# Substitutions in a minibinder against a PadR family regulator

The target was a PadR family transcriptional regulator from Streptomycetaceae.

Target sequence: MEETSAPRAQWLRGVLDMCLLALMAEAPIYGYEMAVRLGEVGLDVADGSIYPALARLRKRQLVEVERRTGGGGPARTYYRPSAAGFQMLRSWTRDWNEFATSIGSIVTRTAGKES

Starting binder sequence: SEDEIFEIDDEVYHLVLDLVAEFAFRNSDDPELAARLVSAFTDVRSEIKERGGRVSEADLRALLYDHFEPILDSPEDYEPLLEEILEVLRQANQ

Predicted starting complex, target first:
């Protein structure tokens, strides 16, 4: 009945960077909006976890940033994929889909096997 | 301004987290620094919530110092960051 969330936390760490790239690929977006969007699809990441991931993506040169000032409010950093980021997103998405399908074919078949 | 009261809602919290991660990106090749600074400010926000969600600027400076000084450890590093954080919070405050 009670399930530990440790495996899901590990899985989410592996997909977070890909999810952030995918969100920015739709349109330039800032961190709070990314957090809101992730929550809307039921990915309850800790509020602060996206910013270290965004920093990693910047260090790898997979994202570009632009600071946009509002009239009198604090500036916001908007993120978009670099050219390498778009290439990486396509590669990651393909690899993830194949990986998930492969895992599913094993665990679903095994779990449902009658003996 | 020393008597100004601060609250940190979710949007302001995210503005500061973006700021401290950007600071780490600009000032270090350590891949873990952004996570440590993000965690430090998250702890500051948690302490503010434990105090009722409102703090004076003097208390906020003390909380920021207590959490960031051990990570950055020299005044040349943490004092500019603390002032950047305070400026964002003042702008968000009105």

All structures and binding outcomes described here came from computation, and none was measured.

## Round 1: E11W, L15D, V38W

Together, E11W, L15D and V38W were predicted to be severely damaging. In the starting binder, E11 formed a salt bridge with target R76, L15 lay against target P74 and R76, and V38 touched target G48 and P52. The variant could not be placed reliably, so lost charge pairing, lost hydrophobic contact and crowding all remained possible causes.

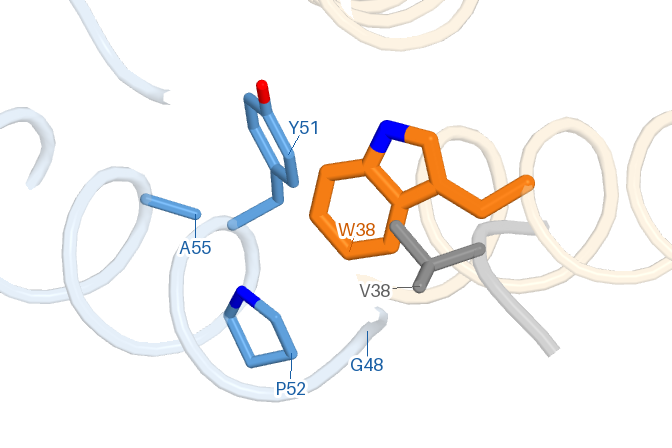
V38W near target G48, Y51, P52 and A55, with the old side chain gray, the new one orange and target residues blue. Each close-up shows one of several predicted models, with close polar atoms joined by dashes; only those that persist from model to model count as bonds in the text.

## Round 2: L17Y, A24G, Q91R

The combination L17Y, A24G and Q91R was computed to be strongly unfavorable. Binder Y17 reached beyond target Y51 to D47 and G48, but binder R91 gave up the contact with target P74. Position 24 stayed off the interface, although glycine can destabilize a helix. Contacts elsewhere shifted both ways, leaving no single cause evident.

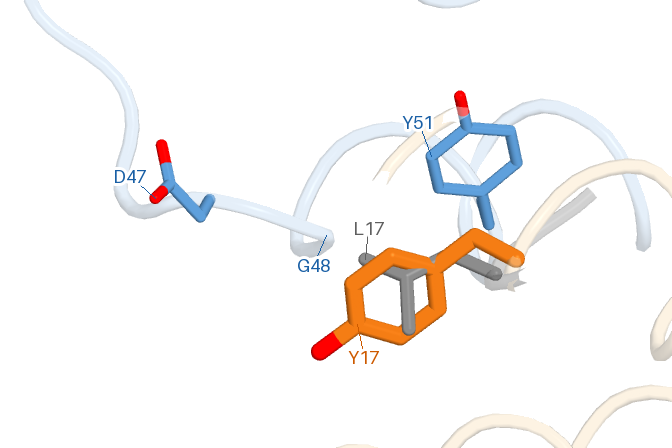
L17Y beside target D47, G48 and Y51.

## Round 3: D18L

D18L alone was predicted to be very harmful. The aspartate, on the binder's first helix, had hydrogen-bonded to target T77 and Y79. Leucine cannot make such bonds, which probably explains why no dependable binding pose emerged.

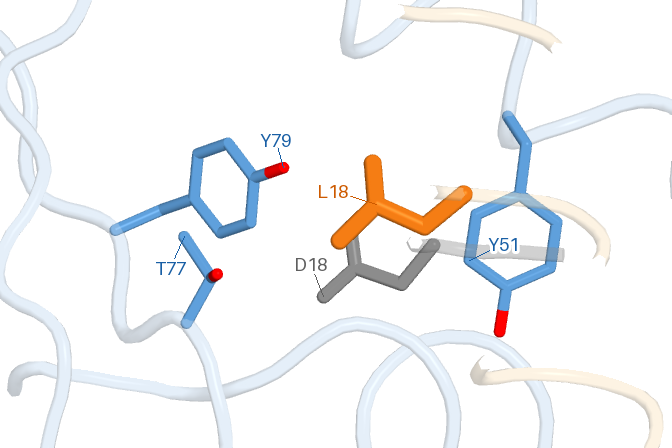
D18L with target Y51, T77 and Y79.

## Round 4: D18W, R45I, A92L

A highly deleterious effect was predicted for D18W, R45I and A92L together, and the pose was uncertain. Binder R45 had made no consistent target contact, and A92 only grazed target P74. Losing the binder's D18 carboxylate was the likeliest cause, given round 3, but was not isolated here.

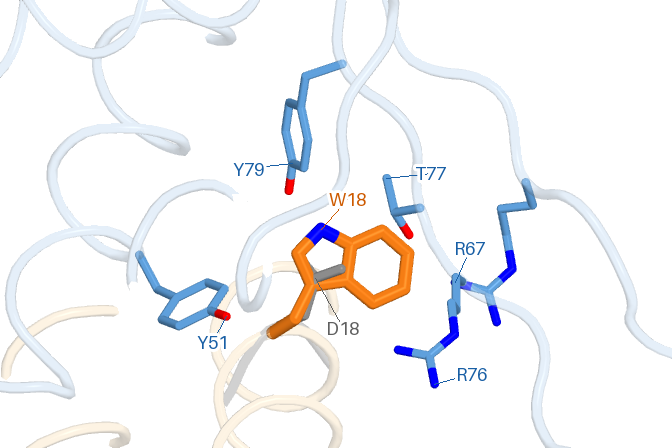
D18W, overlaid on the earlier design's pose, near target Y51, R67, R76, T77 and Y79.

## Round 5: L15K

L15K was predicted to be severely damaging by itself, leaving no trustworthy pose. The leucine had rested against target P74 and R76. Lysine presumably offered a poorer surface for the proline while bringing positive charge near the arginine.

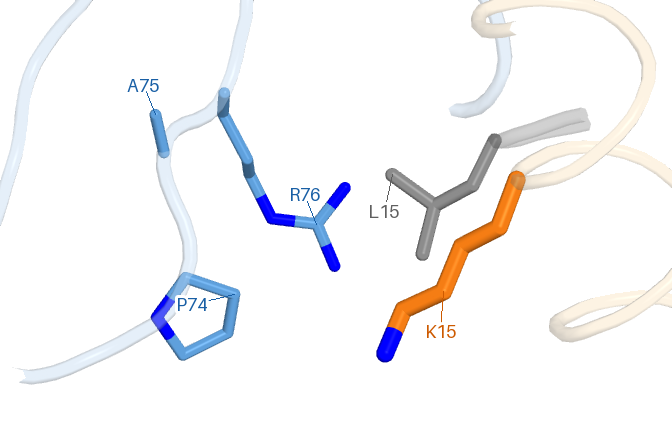
L15K next to target P74, A75 and R76.

## Round 6: E11D

E11D was computed to be unfavorable. The shorter acid kept its salt bridge with target R76 and its contact with Y32, but no longer lay along R76. Binder D18 also lost its links to target Y51 and Y79. Glutamate's extra reach seemed to matter as well as its charge.

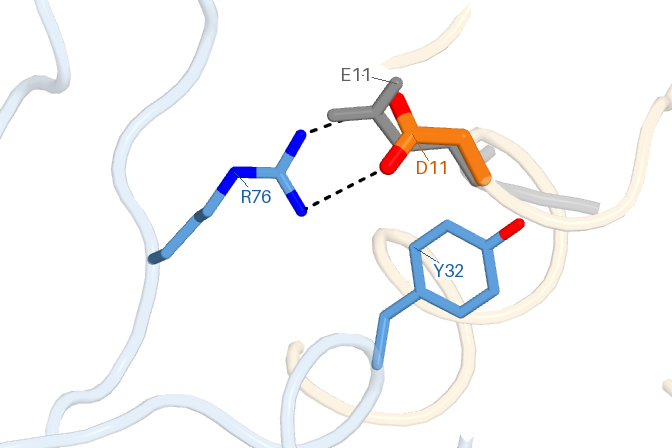
E11D with target Y32 and R76.

## Round 7: Y13F

Y13F was predicted to be neutral. Either ring touched target D47, suggesting that the hydroxyl contributed little. Binder D18 traded a hydrogen bond to target T77 for contact with Y79, and the starting design remained the parent sequence.

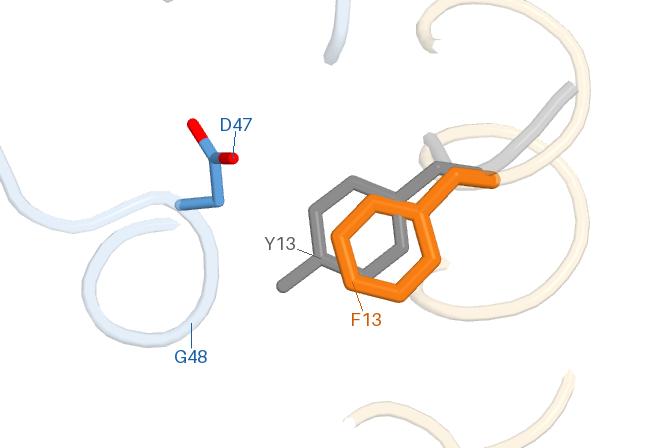
Y13F beside target D47 and G48.

## Round 8: H14K, D18T, A92N

Combined, H14K, D18T and A92N were predicted to be very harmful, and the complex could not be modelled with confidence. Binder H14 had touched target Y32 and hydrogen-bonded to Y51. Replacing it along with D18 disturbed neighboring polar anchors, probably more important than the peripheral position 92.

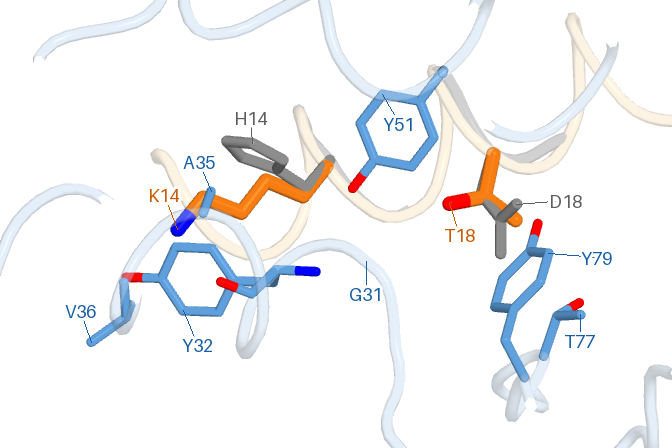
H14K and D18T, overlaid on the earlier design's pose, near target Y32, Y51, T77 and Y79.

## Round 9: D10R

D10R was predicted to be beneficial. Arginine preserved the contact with target Y32 and added a salt bridge to D47, plausibly turning repulsion between acids into attraction. Binder H14 gained a hydrogen bond to the same D47. Binder D18 released its bond to target Y79 but engaged R67 and the T77 backbone. This variant became the parent sequence.

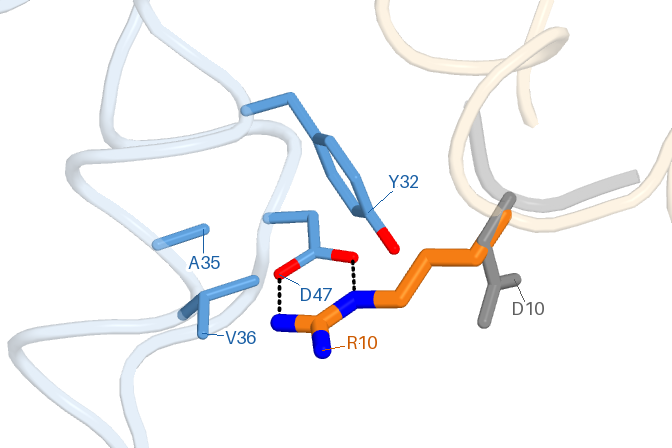
D10R among target Y32, A35, V36 and D47.

## Round 10: H14Y, L15K, E22Q

The set H14Y, L15K and E22Q was computed to be unfavorable. Binder Y14 touched more of the target, including G31, A35 and I50, but lost the hydrogen bonds to Y51. Binder K15 let go of target P74 and R76, while binder Q22 exchanged a salt bridge with target R58 for a hydrogen bond to Y79. Round 5 made L15K a suspect, though the effects could not be separated.

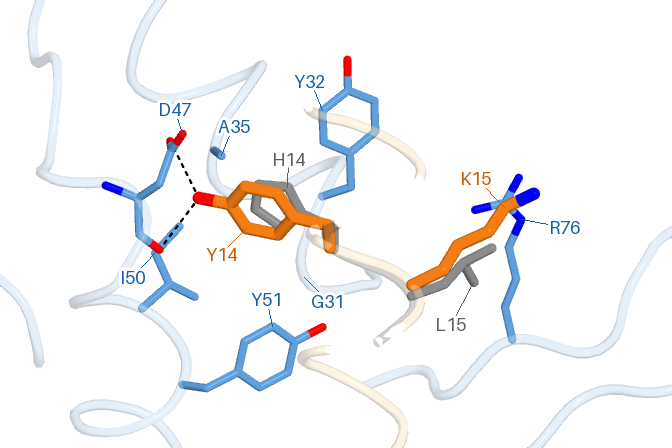
H14Y and L15K with target G31, Y32, D47, Y51 and R76.

## Round 11: L15Y

L15Y was predicted to be tolerated. Tyrosine covered target P74 and R76 as leucine had, and its added hydrogen bond to R76 brought no clear gain. The parent sequence kept leucine.

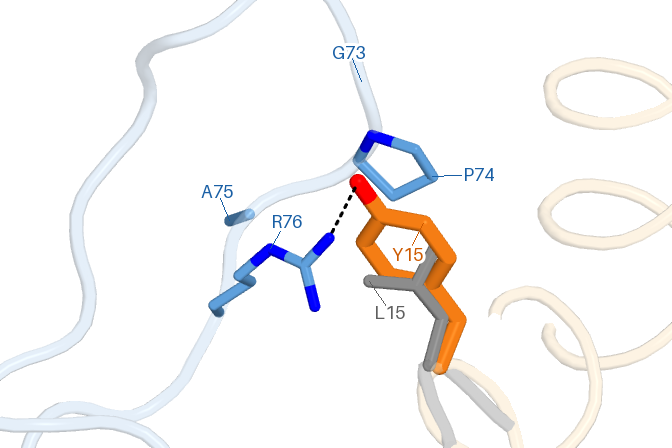
L15Y beside target G73, P74, A75 and R76.

## Round 12: R10H

The prediction for R10H was deleterious. Histidine still touched target Y32, but offered D47 a hydrogen bond in place of a salt bridge, and binder H14 lost its own bond to D47. A long, reliably positive side chain appeared to suit this site better.

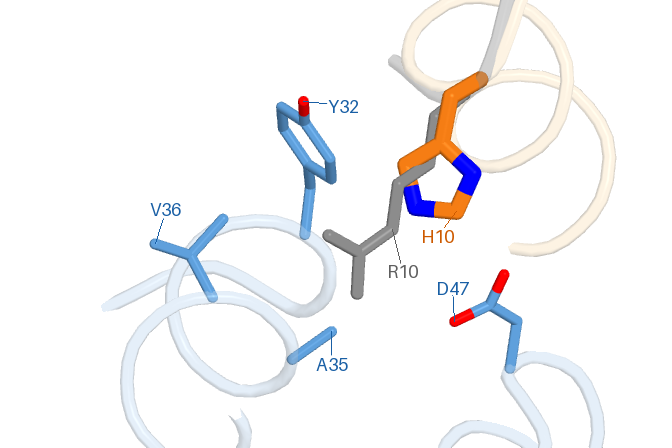
R10H near target Y32, A35, V36 and D47.

## Round 13: L15Y, L19E, D29N

Jointly, L15Y, L19E and D29N were predicted to be advantageous. Binder Y15 again hydrogen-bonded to target R76, and binder E19 formed a salt bridge with target R67 where leucine had made no lasting contact. In the binder's loop, position 29 swapped a salt bridge with target K59 for a backbone hydrogen bond, while binder P31 settled against target A55, R56 and K59. Since L15Y alone had been neutral, the gain probably involved one or both of the other substitutions. All were carried into the new parent sequence.

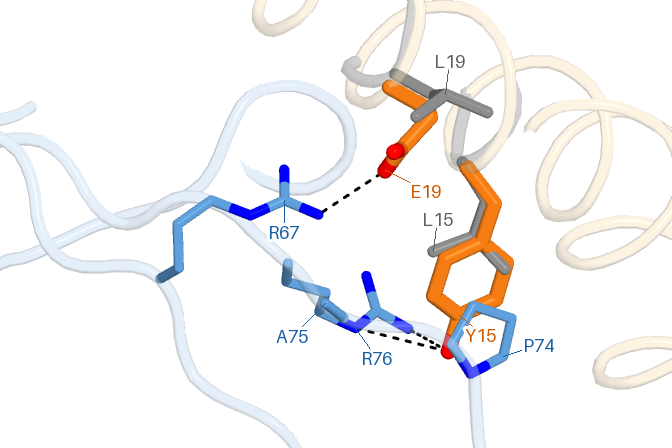
L15Y and L19E with target R67, P74, A75 and R76.

## Round 14: Q91R

Q91R was predicted to be harmless and was not carried forward. On the binder's fourth helix, arginine touched target P74 just as glutamine had. This hinted that round 2's decline lay with its other substitutions, although the parent sequence had since changed.

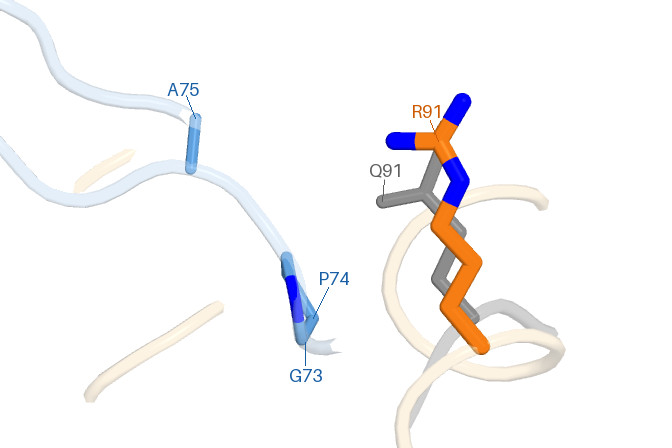
Q91R next to target G73, P74 and A75.

## Round 15: Y13Q, L17F, T42V

Y13Q, L17F and T42V were together predicted to be neutral, and were not retained. Binder Q13 lost touch with target D47, while binder F17 spread from target Y51 to D47 and G48, perhaps compensating. Position 42 stayed clear of the target. Binder D18 lost its salt bridge to target R67 and a hydrogen bond to T77 without evident net cost.

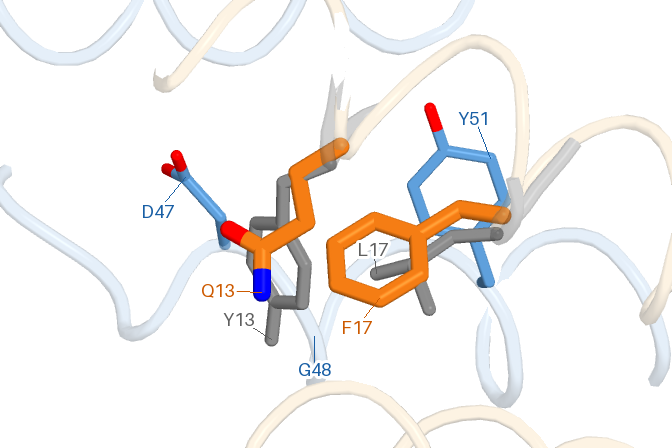
L17F and Y13Q near target D47, G48 and Y51.

## Round 16: L17M

L17M was predicted to be tolerated, and the parent sequence stood. Methionine maintained the hydrophobic contact with target Y51. Binder Y13 gained contact with target G48, binder A21 left target Y51, and binder D18 shed the same bonds as in round 15.

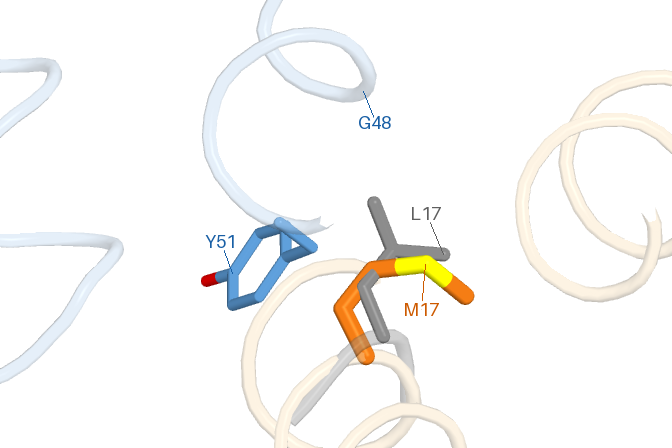
L17M beside target G48 and Y51.

## Round 17: L17N, E22A, P31A

The trio L17N, E22A and P31A was computed to be strongly unfavorable. Binder N17 set a polar amide against target Y51, A22 lost the salt bridge to target R58, and A31 kept target A55 but no longer reached R56 or K59. The salt bridge from binder E11 to target R76 also disappeared. Any of these could have contributed.

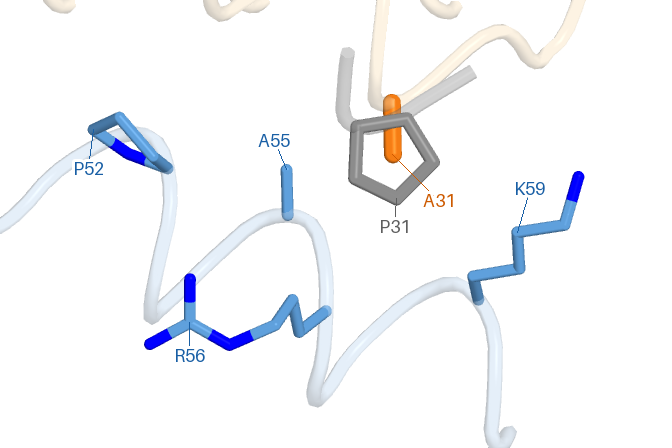
P31A with target P52, A55, R56 and K59.

## The final design

The best design came from round 13 and carried D10R, L15Y, L19E and D29N. It was predicted to bind far better than the starting design, with a confidently modelled interface.

Final binder sequence: SEDEIFEIDREVYHYVLDEVAEFAFRNSNDPELAARLVSAFTDVRSEIKERGGRVSEADLRALLYDHFEPILDSPEDYEPLLEEILEVLRQANQ

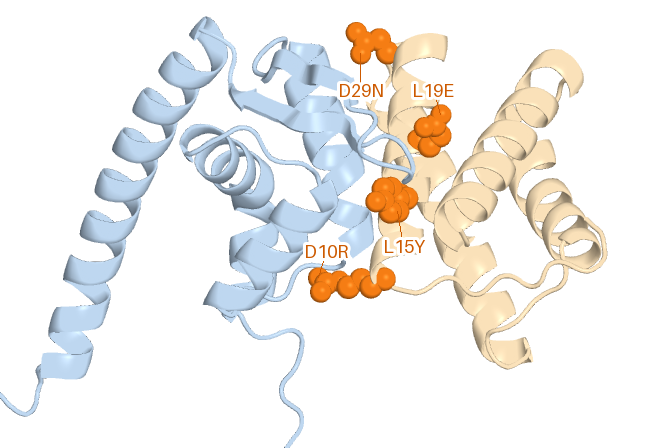
The final complex, with the target pale blue, the binder pale orange and side chains that differ from the start as orange spheres.

## What the predictions favor

The binder's first helix carried most of the interface, and the predictions favored matching its charges to the target's. That meant arginine at binder position 10 for target D47, glutamate rather than aspartate at 11 for target R76, and aspartate at 18 for target T77 and R67. Binder H14 linked target D47 and Y51, while binder E19 and E22 paired with target R67 and R58, though none of these was varied alone.

Between the charges, the predictions favored nonpolar surface: leucine or tyrosine at binder position 15 against target P74, and leucine, methionine or possibly phenylalanine at 17 against target Y51. Binder N29 and P31 held the edge near target K59, with their individual contributions unresolved. Binder positions 13 and 91 appeared permissive.

The clearest things to avoid were lysine at binder position 15 and loss of the acid at 18. Aspartate at 15, and tyrosine or asparagine at 17, were suspect but appeared only in combinations. Extra contacts did not by themselves ensure better predicted binding.